Biochemist: The site we want to cover combines an exposed strand edge, hydrophobic side chains and scattered charges, mostly acidic. How does one small protein satisfy backbone, greasy and charged groups at once? Our target is a HicB-like antitoxin domain-containing protein.

Target sequence: MPVKYELIIYWSESDQAFIVEVPELPGCMADGQTYVEAVTNAEIIIREWIETAQELGRDIPTPKGRLIYA

Starting minibinder, 91 residues: SEAEREREREELRRRIEELKRRIRSLPGVELKVEKEPRRAAFVIVFRDKNGRERSIIIIISSSSGIESYTGLETQARYLQEALEEIEEARR

Here is the predicted structure of the unmutated complex.
């Protein structure tokens, strides 16, 4: 199932890994040794976040695409 | 140096424990923590000032290990944000 949330990906020199954060889902972070691995791991964590939110009865944020319009 | 990086990680570990303690000390707040070598989850359930149930979900996956600098820094940052969110919901 495709993930449609905005992802922020950067290289961490301290950890020697690509870090993926998901601004629209507070509390989600994953990493990987390549861009592809990091994004794959992020998709797994996003599913877990959504499943946890559903079990708790929370609304799931609607993906908003790129939010920068100024 | 490696000694400086380990000291920084130790400081982050202490901060994480302090934040967990502060969150657990809040009245009516439940904090569930699940930690594995490459994954940490913190699920917080609390009631706001109007008595409505709220939750905060933190799920971190790190192939480098959750004890890596970024893994620890992210835990500390997300837990600090969670504490602030609970306090704001109760203000």
């Amino acid at each position: 199932m495709p993930v449609k949330y905005e992802l922020i990906i950067y290289w961490s020199e301290s950890d020697q890994a690509f870090i993926v954060e998901v601004p629209e889902l507070p509390g989600c972070m994953a990493d990987g040794q390549t861009y592809v691995e990091a994004v794959t791991n992020a998709e797994i964590i996003i599913r877990e976040w959504i499943e946890t939110a559903q079990e708790l009865g929370r609304d799931i944020p609607t993906p908003k695409g790129r939010l920068i319009y100024a | 140096s490696e000694a400086e990086r380990e000291r920084e990680r130790e400081e982050l570990r202490r901060r994480i424990e302090e934040l967990k303690r502060r969150i657990r000390s809040l009245p009516g707040v439940e904090l569930k923590v699940e930690k594995e070598p490459r994954r940490a989850a913190f699920v917080i359930v609390f009631r706001d000032k109007n008595g409505r149930e709220r939750s905060i979900i933190i799920i971190i996956s790190s192939s480098s290990g959750i004890e890596s600098y970024t893994g620890l820094e992210t835990q500390a940052r997300y837990l600090q944000e969670a504490l602030e969110e609970i306090e704001e919901a109760r203000r």

Structural biologist: All the structures and outcomes we discuss are computed predictions, not measurements. At the start, the binder's third strand pairs with the target's backbone at G27, M29 and D31, while side chains from its second and third strands meet a target helix. Each design is compared with the parent sequence, the best one so far.

Biochemist: What does I59Y/I60W do on the third strand?

Structural biologist: Binder I59 pairs with target G27 and M29 and rests against I45, E48 and W49; binder I60 grazes target M29. The design ranks far worse. No reliable pose emerges, perhaps because two large rings crowd the paired strands.

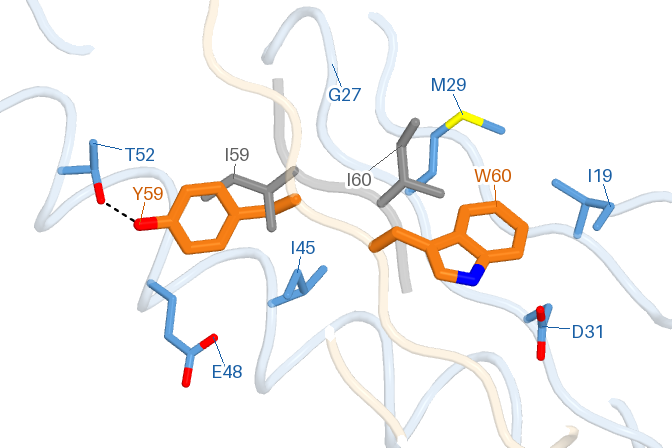
I59Y/I60W near target M29, I45 and E48, with old side chains gray, new ones orange and target residues blue. Here and below, any dashes link polar atoms that lie close in one sampled model; some don't hold up in repeat predictions, and the text doesn't count them.

Biochemist: And I56E/I59G?

Structural biologist: Besides I59, this replaces binder I56, which skims target R58. It ranks worse. The glutamate stays peripheral, while glycine loses the strand pairing and helix contacts, and the binder shifts. Losing I59 is the likelier cause.

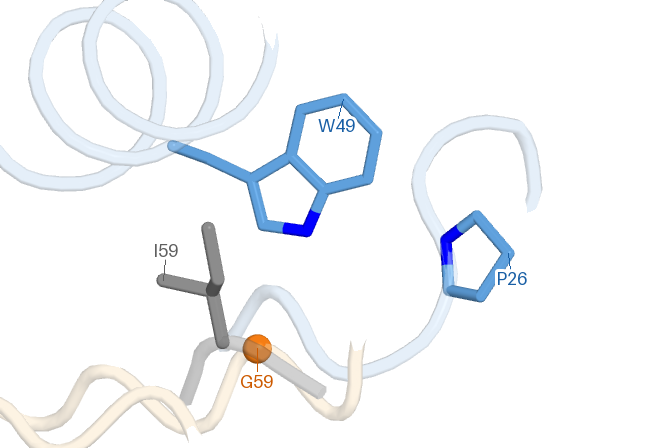
I59G near target P26 and W49, with the old binder superposed on the new pose.

Biochemist: What about R39G/I59F?

Structural biologist: Here I59 changes along with second-strand R39, which forms a salt bridge with target E48. The pair is predicted to be deleterious. Phenylalanine keeps the isoleucine's contacts and adds target T52, but the bridge disappears. Either lost charge or added bulk could be responsible.

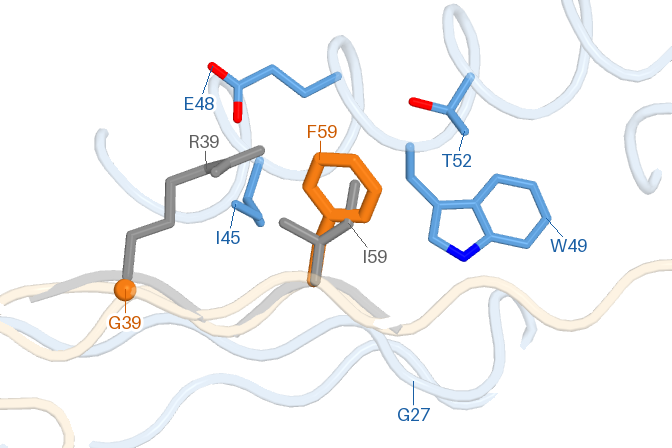
R39G/I59F beside target I45, E48, W49 and T52.

Biochemist: What happens with A41K?

Structural biologist: Binder A41, on the second strand, has no lasting target contact. The substitution is predicted to stabilize the complex and enters the parent sequence. Lysine forms a salt bridge with target E48 and a hydrogen bond with T52, apparently spanning a gap that alanine cannot.

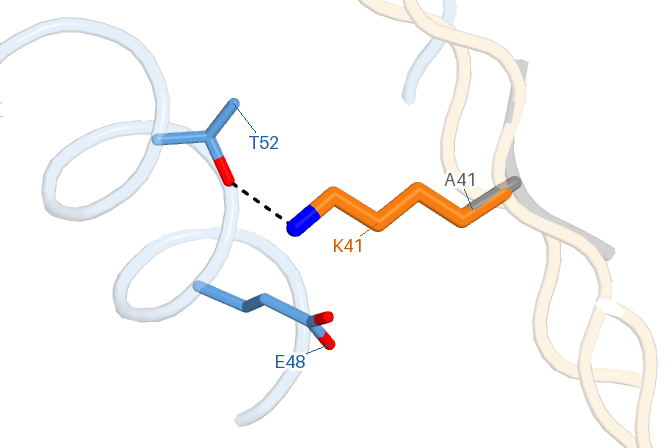
A41K with target E48 and T52.

Biochemist: And V43I, further along that strand?

Structural biologist: Binder V43 touches target L56. The change is predicted to be neutral and is not kept. Isoleucine also reaches target T52, with no evident gain.

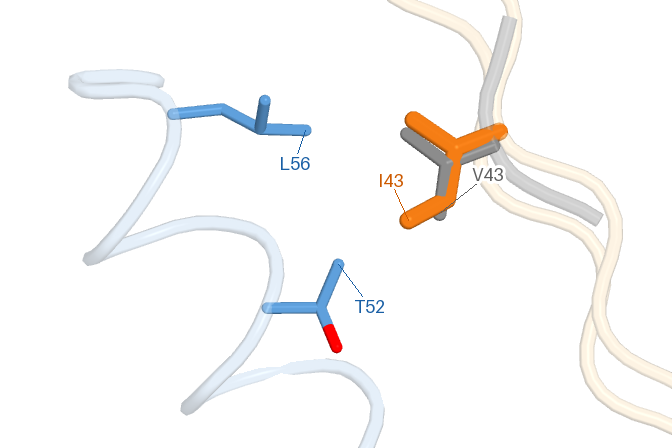
V43I with target T52 and L56.

Biochemist: How does S55E/I57E fare?

Structural biologist: On the third strand, S55 hydrogen-bonds to target R58, and binder I57 nestles among target W49, T52, A53 and L56. This design is less likely to bind, by the model. Binder E57 gains a salt bridge to target R58, but E55 disengages, the pose shifts and the bridges to target E48 break. A carboxylate probably suits that largely nonpolar patch poorly.

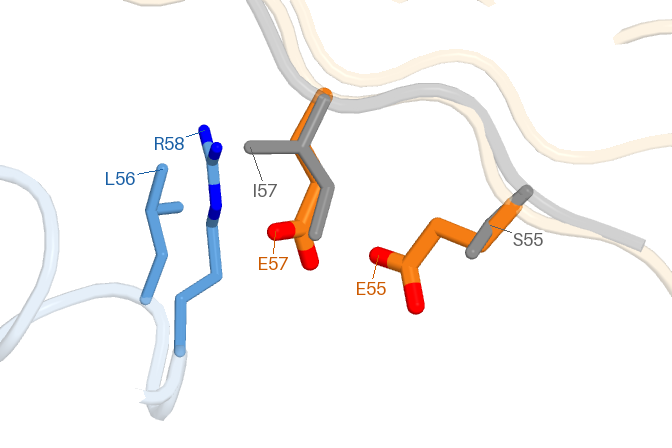
S55E/I57E near target L56 and R58, with the old binder superposed on the new pose.

Biochemist: What about V43I/G71P?

Structural biologist: Binder V43 touches target L56, and G71, in a binder loop, only brushes target D15. The design ranks better and becomes the parent sequence. Isoleucine again adds target T52, while proline lies against target D15, I19, M29 and D31. Since V43I alone is neutral, proline probably supplies the gain, by covering that surface and perhaps stiffening the loop.

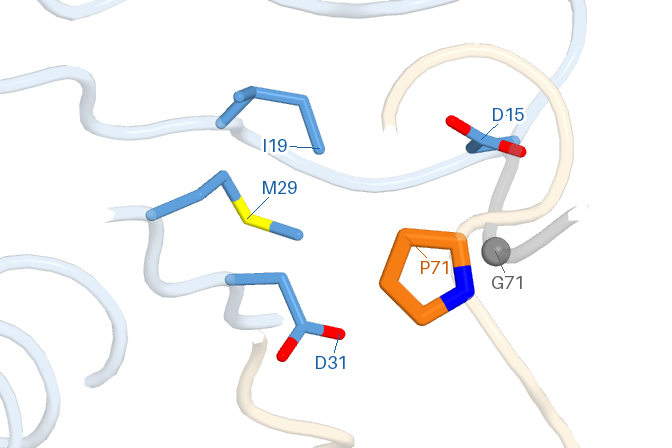
G71P with target D15, I19, M29 and D31.

Biochemist: And S55W/S61M?

Structural biologist: Binder S55 bonds to target R58. Binder S61 pairs with target M29, touches A30 and I45, and hydrogen-bonds to D31. These substitutions are predicted to destabilize the complex. Tryptophan adds target L56 and methionine reaches target N41 and I44, but the extra contact may not repay the loss of both serine hydroxyls.

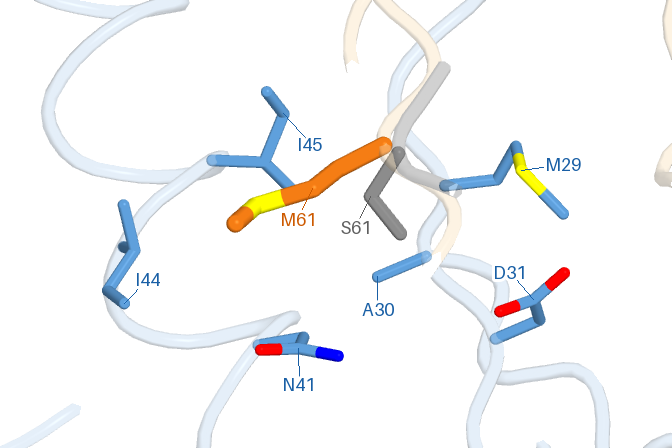
S61M among target A30, D31, N41, I44 and I45.

Biochemist: What does R5L/Y78S do in the binder's helices?

Structural biologist: Binder R5 touches target Q16; binder Y78 hydrogen-bonds to target E21 and covers G27 and M29. The design is far less likely to bind, by the model, and cannot be placed with confidence. I suspect the missing ring, though neither substitution appears alone.

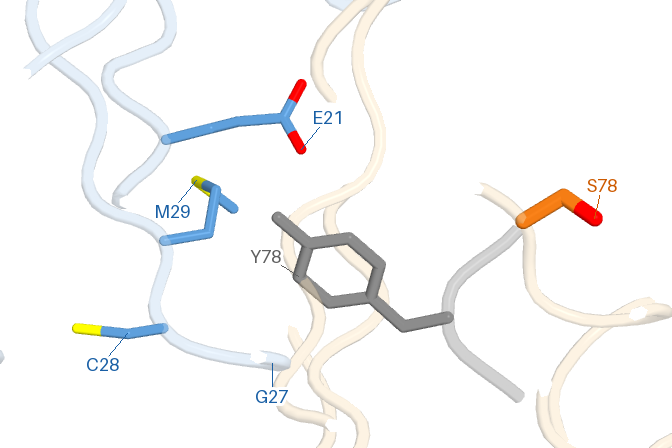
Y78S near target E21, G27 and M29, with the variant superposed on the earlier pose.

Biochemist: And I57V/Y78M?

Structural biologist: Binder I57 sits on the target's W49 patch, and binder Y78 spans target E21, G27 and M29. The design ranks worse. Valine no longer reaches target A53 or L56, and methionine retains only target G27, so both may cost packing.

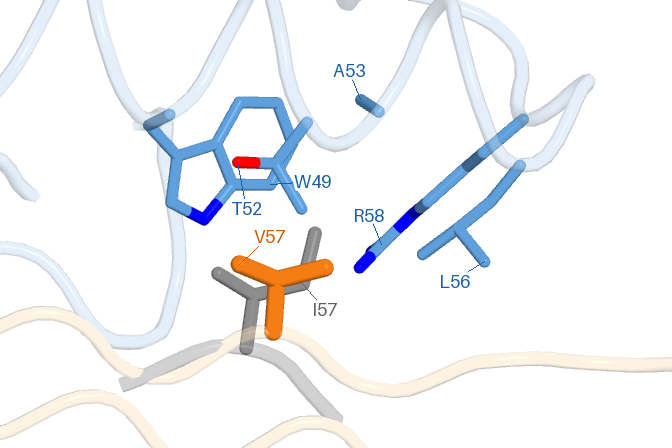
I57V with target W49, T52, A53 and L56.

Biochemist: What about E67G?

Structural biologist: E67 lies in a binder loop without a steady partner on the target. The substitution is predicted to be neutral and is not retained. Glycine makes no lasting contact either.

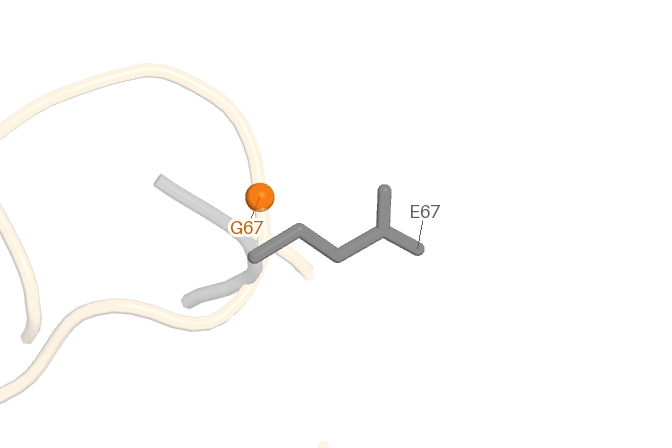
E67G, with no target residue near enough to draw.

Biochemist: And I57A?

Structural biologist: That isoleucine contacts target W49, T52, A53 and L56. Replacing it is predicted to be strongly deleterious. Alanine only grazes the surface, and this single change suggests that the patch needs a sizeable hydrophobic side chain.

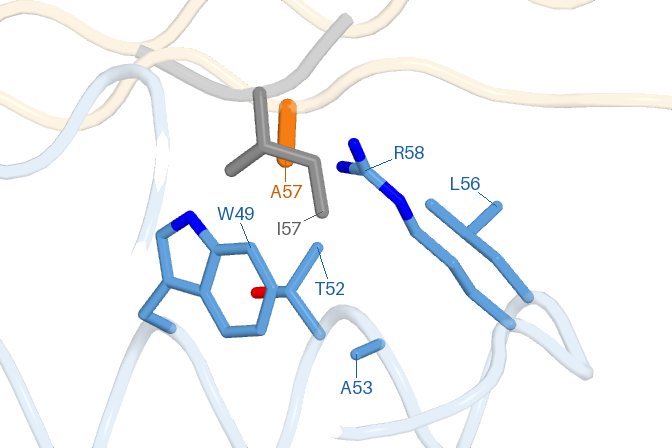
I57A with target W49, T52, A53 and L56.

Biochemist: How does E53K/I60V do?

Structural biologist: Both are on the third strand, where E53 has no steady target contact and I60 touches target M29. The pair is predicted to be beneficial and joins the parent sequence. Lysine remains unengaged and valine still touches M29, so the contacts do not explain the gain.

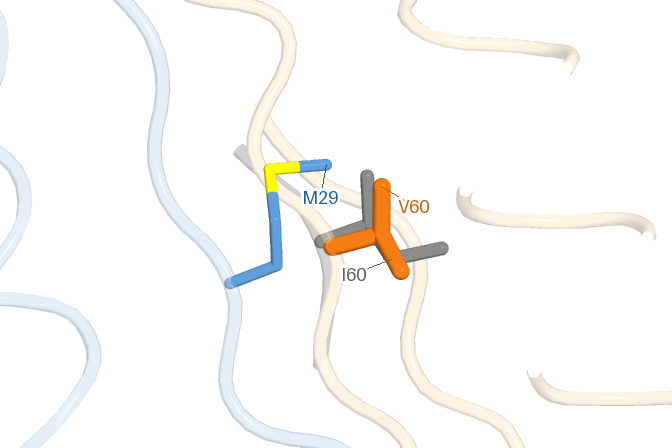
I60V beside target M29.

Biochemist: What about T70S/E73L?

Structural biologist: Binder T70 brushes target D15 from a loop, and E73, on the binder's second helix, puts a like charge near that aspartate. The design ranks worse. Serine hydrogen-bonds to target S12 and D15 and touches I19, while leucine removes the repulsion and makes no steady contact. These changes look favorable, leaving the result unexplained.

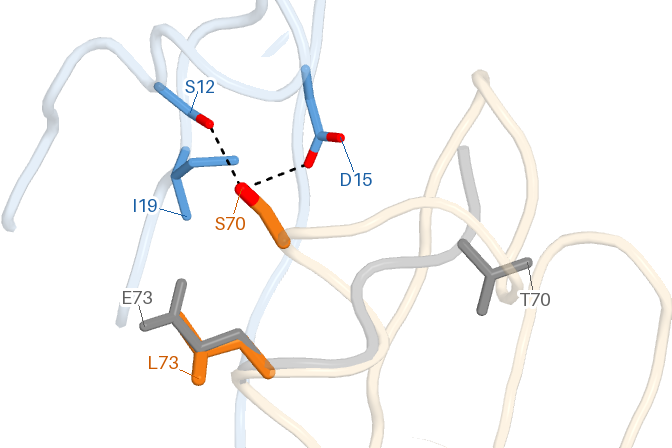
T70S/E73L near target S12, D15 and I19, with the old binder superposed on the new pose.

Biochemist: And I57R/Y78F?

Structural biologist: Binder I57 now touches target R58 as well as the W49 patch, and binder Y78 bonds to target E21. The pair is predicted to destabilize the complex greatly. Arginine keeps the packing but brings positive charge beside target R58; phenylalanine still covers target G27 and M29 but loses the hydrogen bond. Either could contribute.

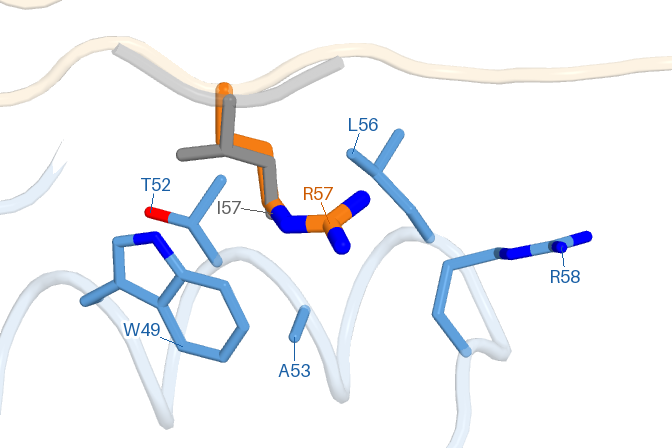
I57R with target W49, T52, L56 and R58.

Biochemist: What does K41I do?

Structural biologist: Binder K41 links to target E48 and T52. The design is less likely to bind, by the model. Isoleucine, like the original alanine, makes no steady contact, suggesting that this position needs reach and positive charge.

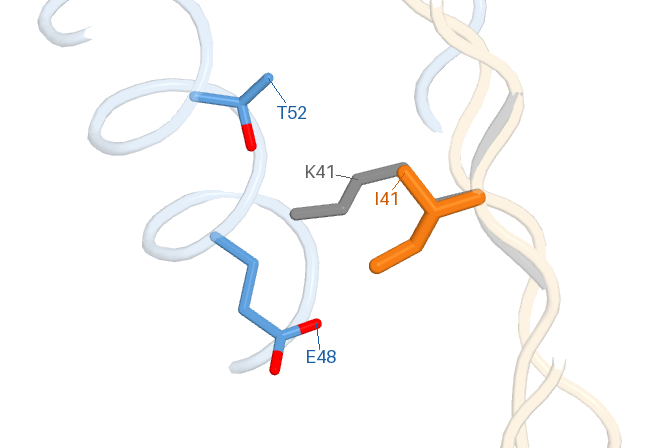
K41I with target E48 and T52.

Biochemist: And T74G?

Structural biologist: T74, on the binder's second helix, leans on target M29. The design ranks far worse. The contact vanishes and the binder shifts. Glycine may both leave a gap and loosen the helix.

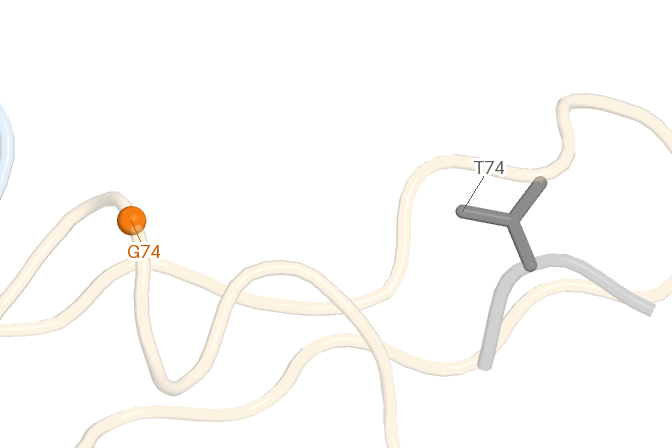
T74G, with the old binder superposed on the new pose and no target residue near enough to draw.

Biochemist: What about I57S/I59V?

Structural biologist: Both isoleucines lie against the target helix, sharing its W49. The pair is predicted to be deleterious. Valine preserves its predecessor's contacts, whereas serine trades the hydrophobic patch for a hydrogen bond to target R58, probably the costlier change.

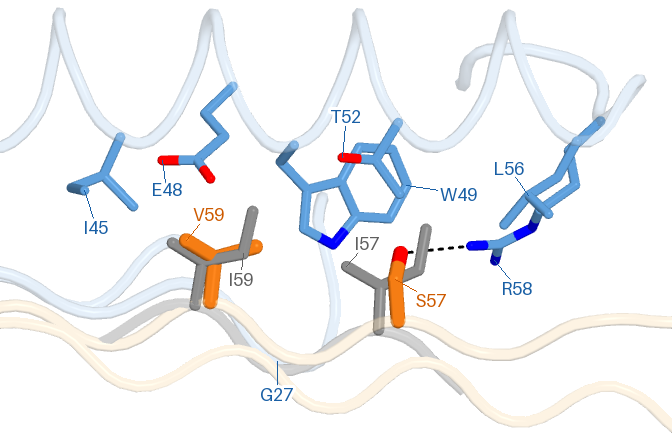
I57S/I59V with target I45, W49, L56 and R58.

Biochemist: Which design comes out best overall?

Structural biologist: The one carrying A41K/V43I/E53K/I60V/G71P. It ranks far better than the start, and its interface is confidently predicted.

Final sequence: SEAEREREREELRRRIEELKRRIRSLPGVELKVEKEPRRAKFIIVFRDKNGRKRSIIIIVSSSSGIESYTPLETQARYLQEALEEIEEARR

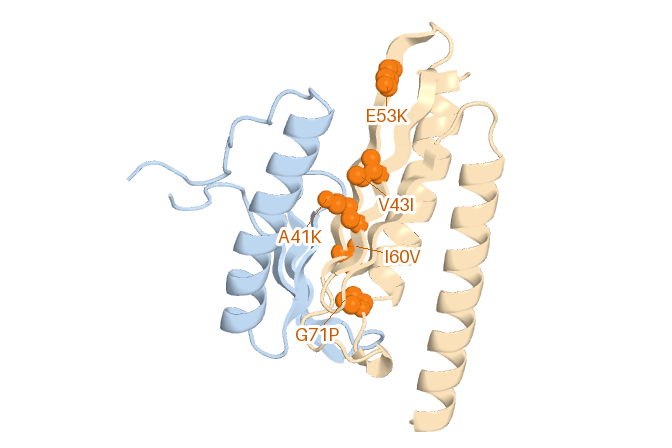
The final complex, with the target pale blue, the binder pale orange and side chains that differ from the start as orange spheres.

Biochemist: So what does this target want from a binder?

Structural biologist: The predictions favor a strand paired with the target's edge through binder I59 and S61, with a substantial hydrophobic side chain, isoleucine here, at 57 against target W49, T52, A53 and L56. They favor long, positive side chains facing target E48: lysine at 41 and probably arginine at 39. Around target M29, they favor proline at 71, threonine at 74 and, judging from paired substitutions, a tyrosine at 78 that also reaches target E21.

They argue against small or charged residues at binder position 57, glycine at 74 and short nonpolar residues at 41. Less certainly, they disfavor glycine or aromatic rings at 59 and bulky replacements for the serines at 55 and 61, even where those add contacts.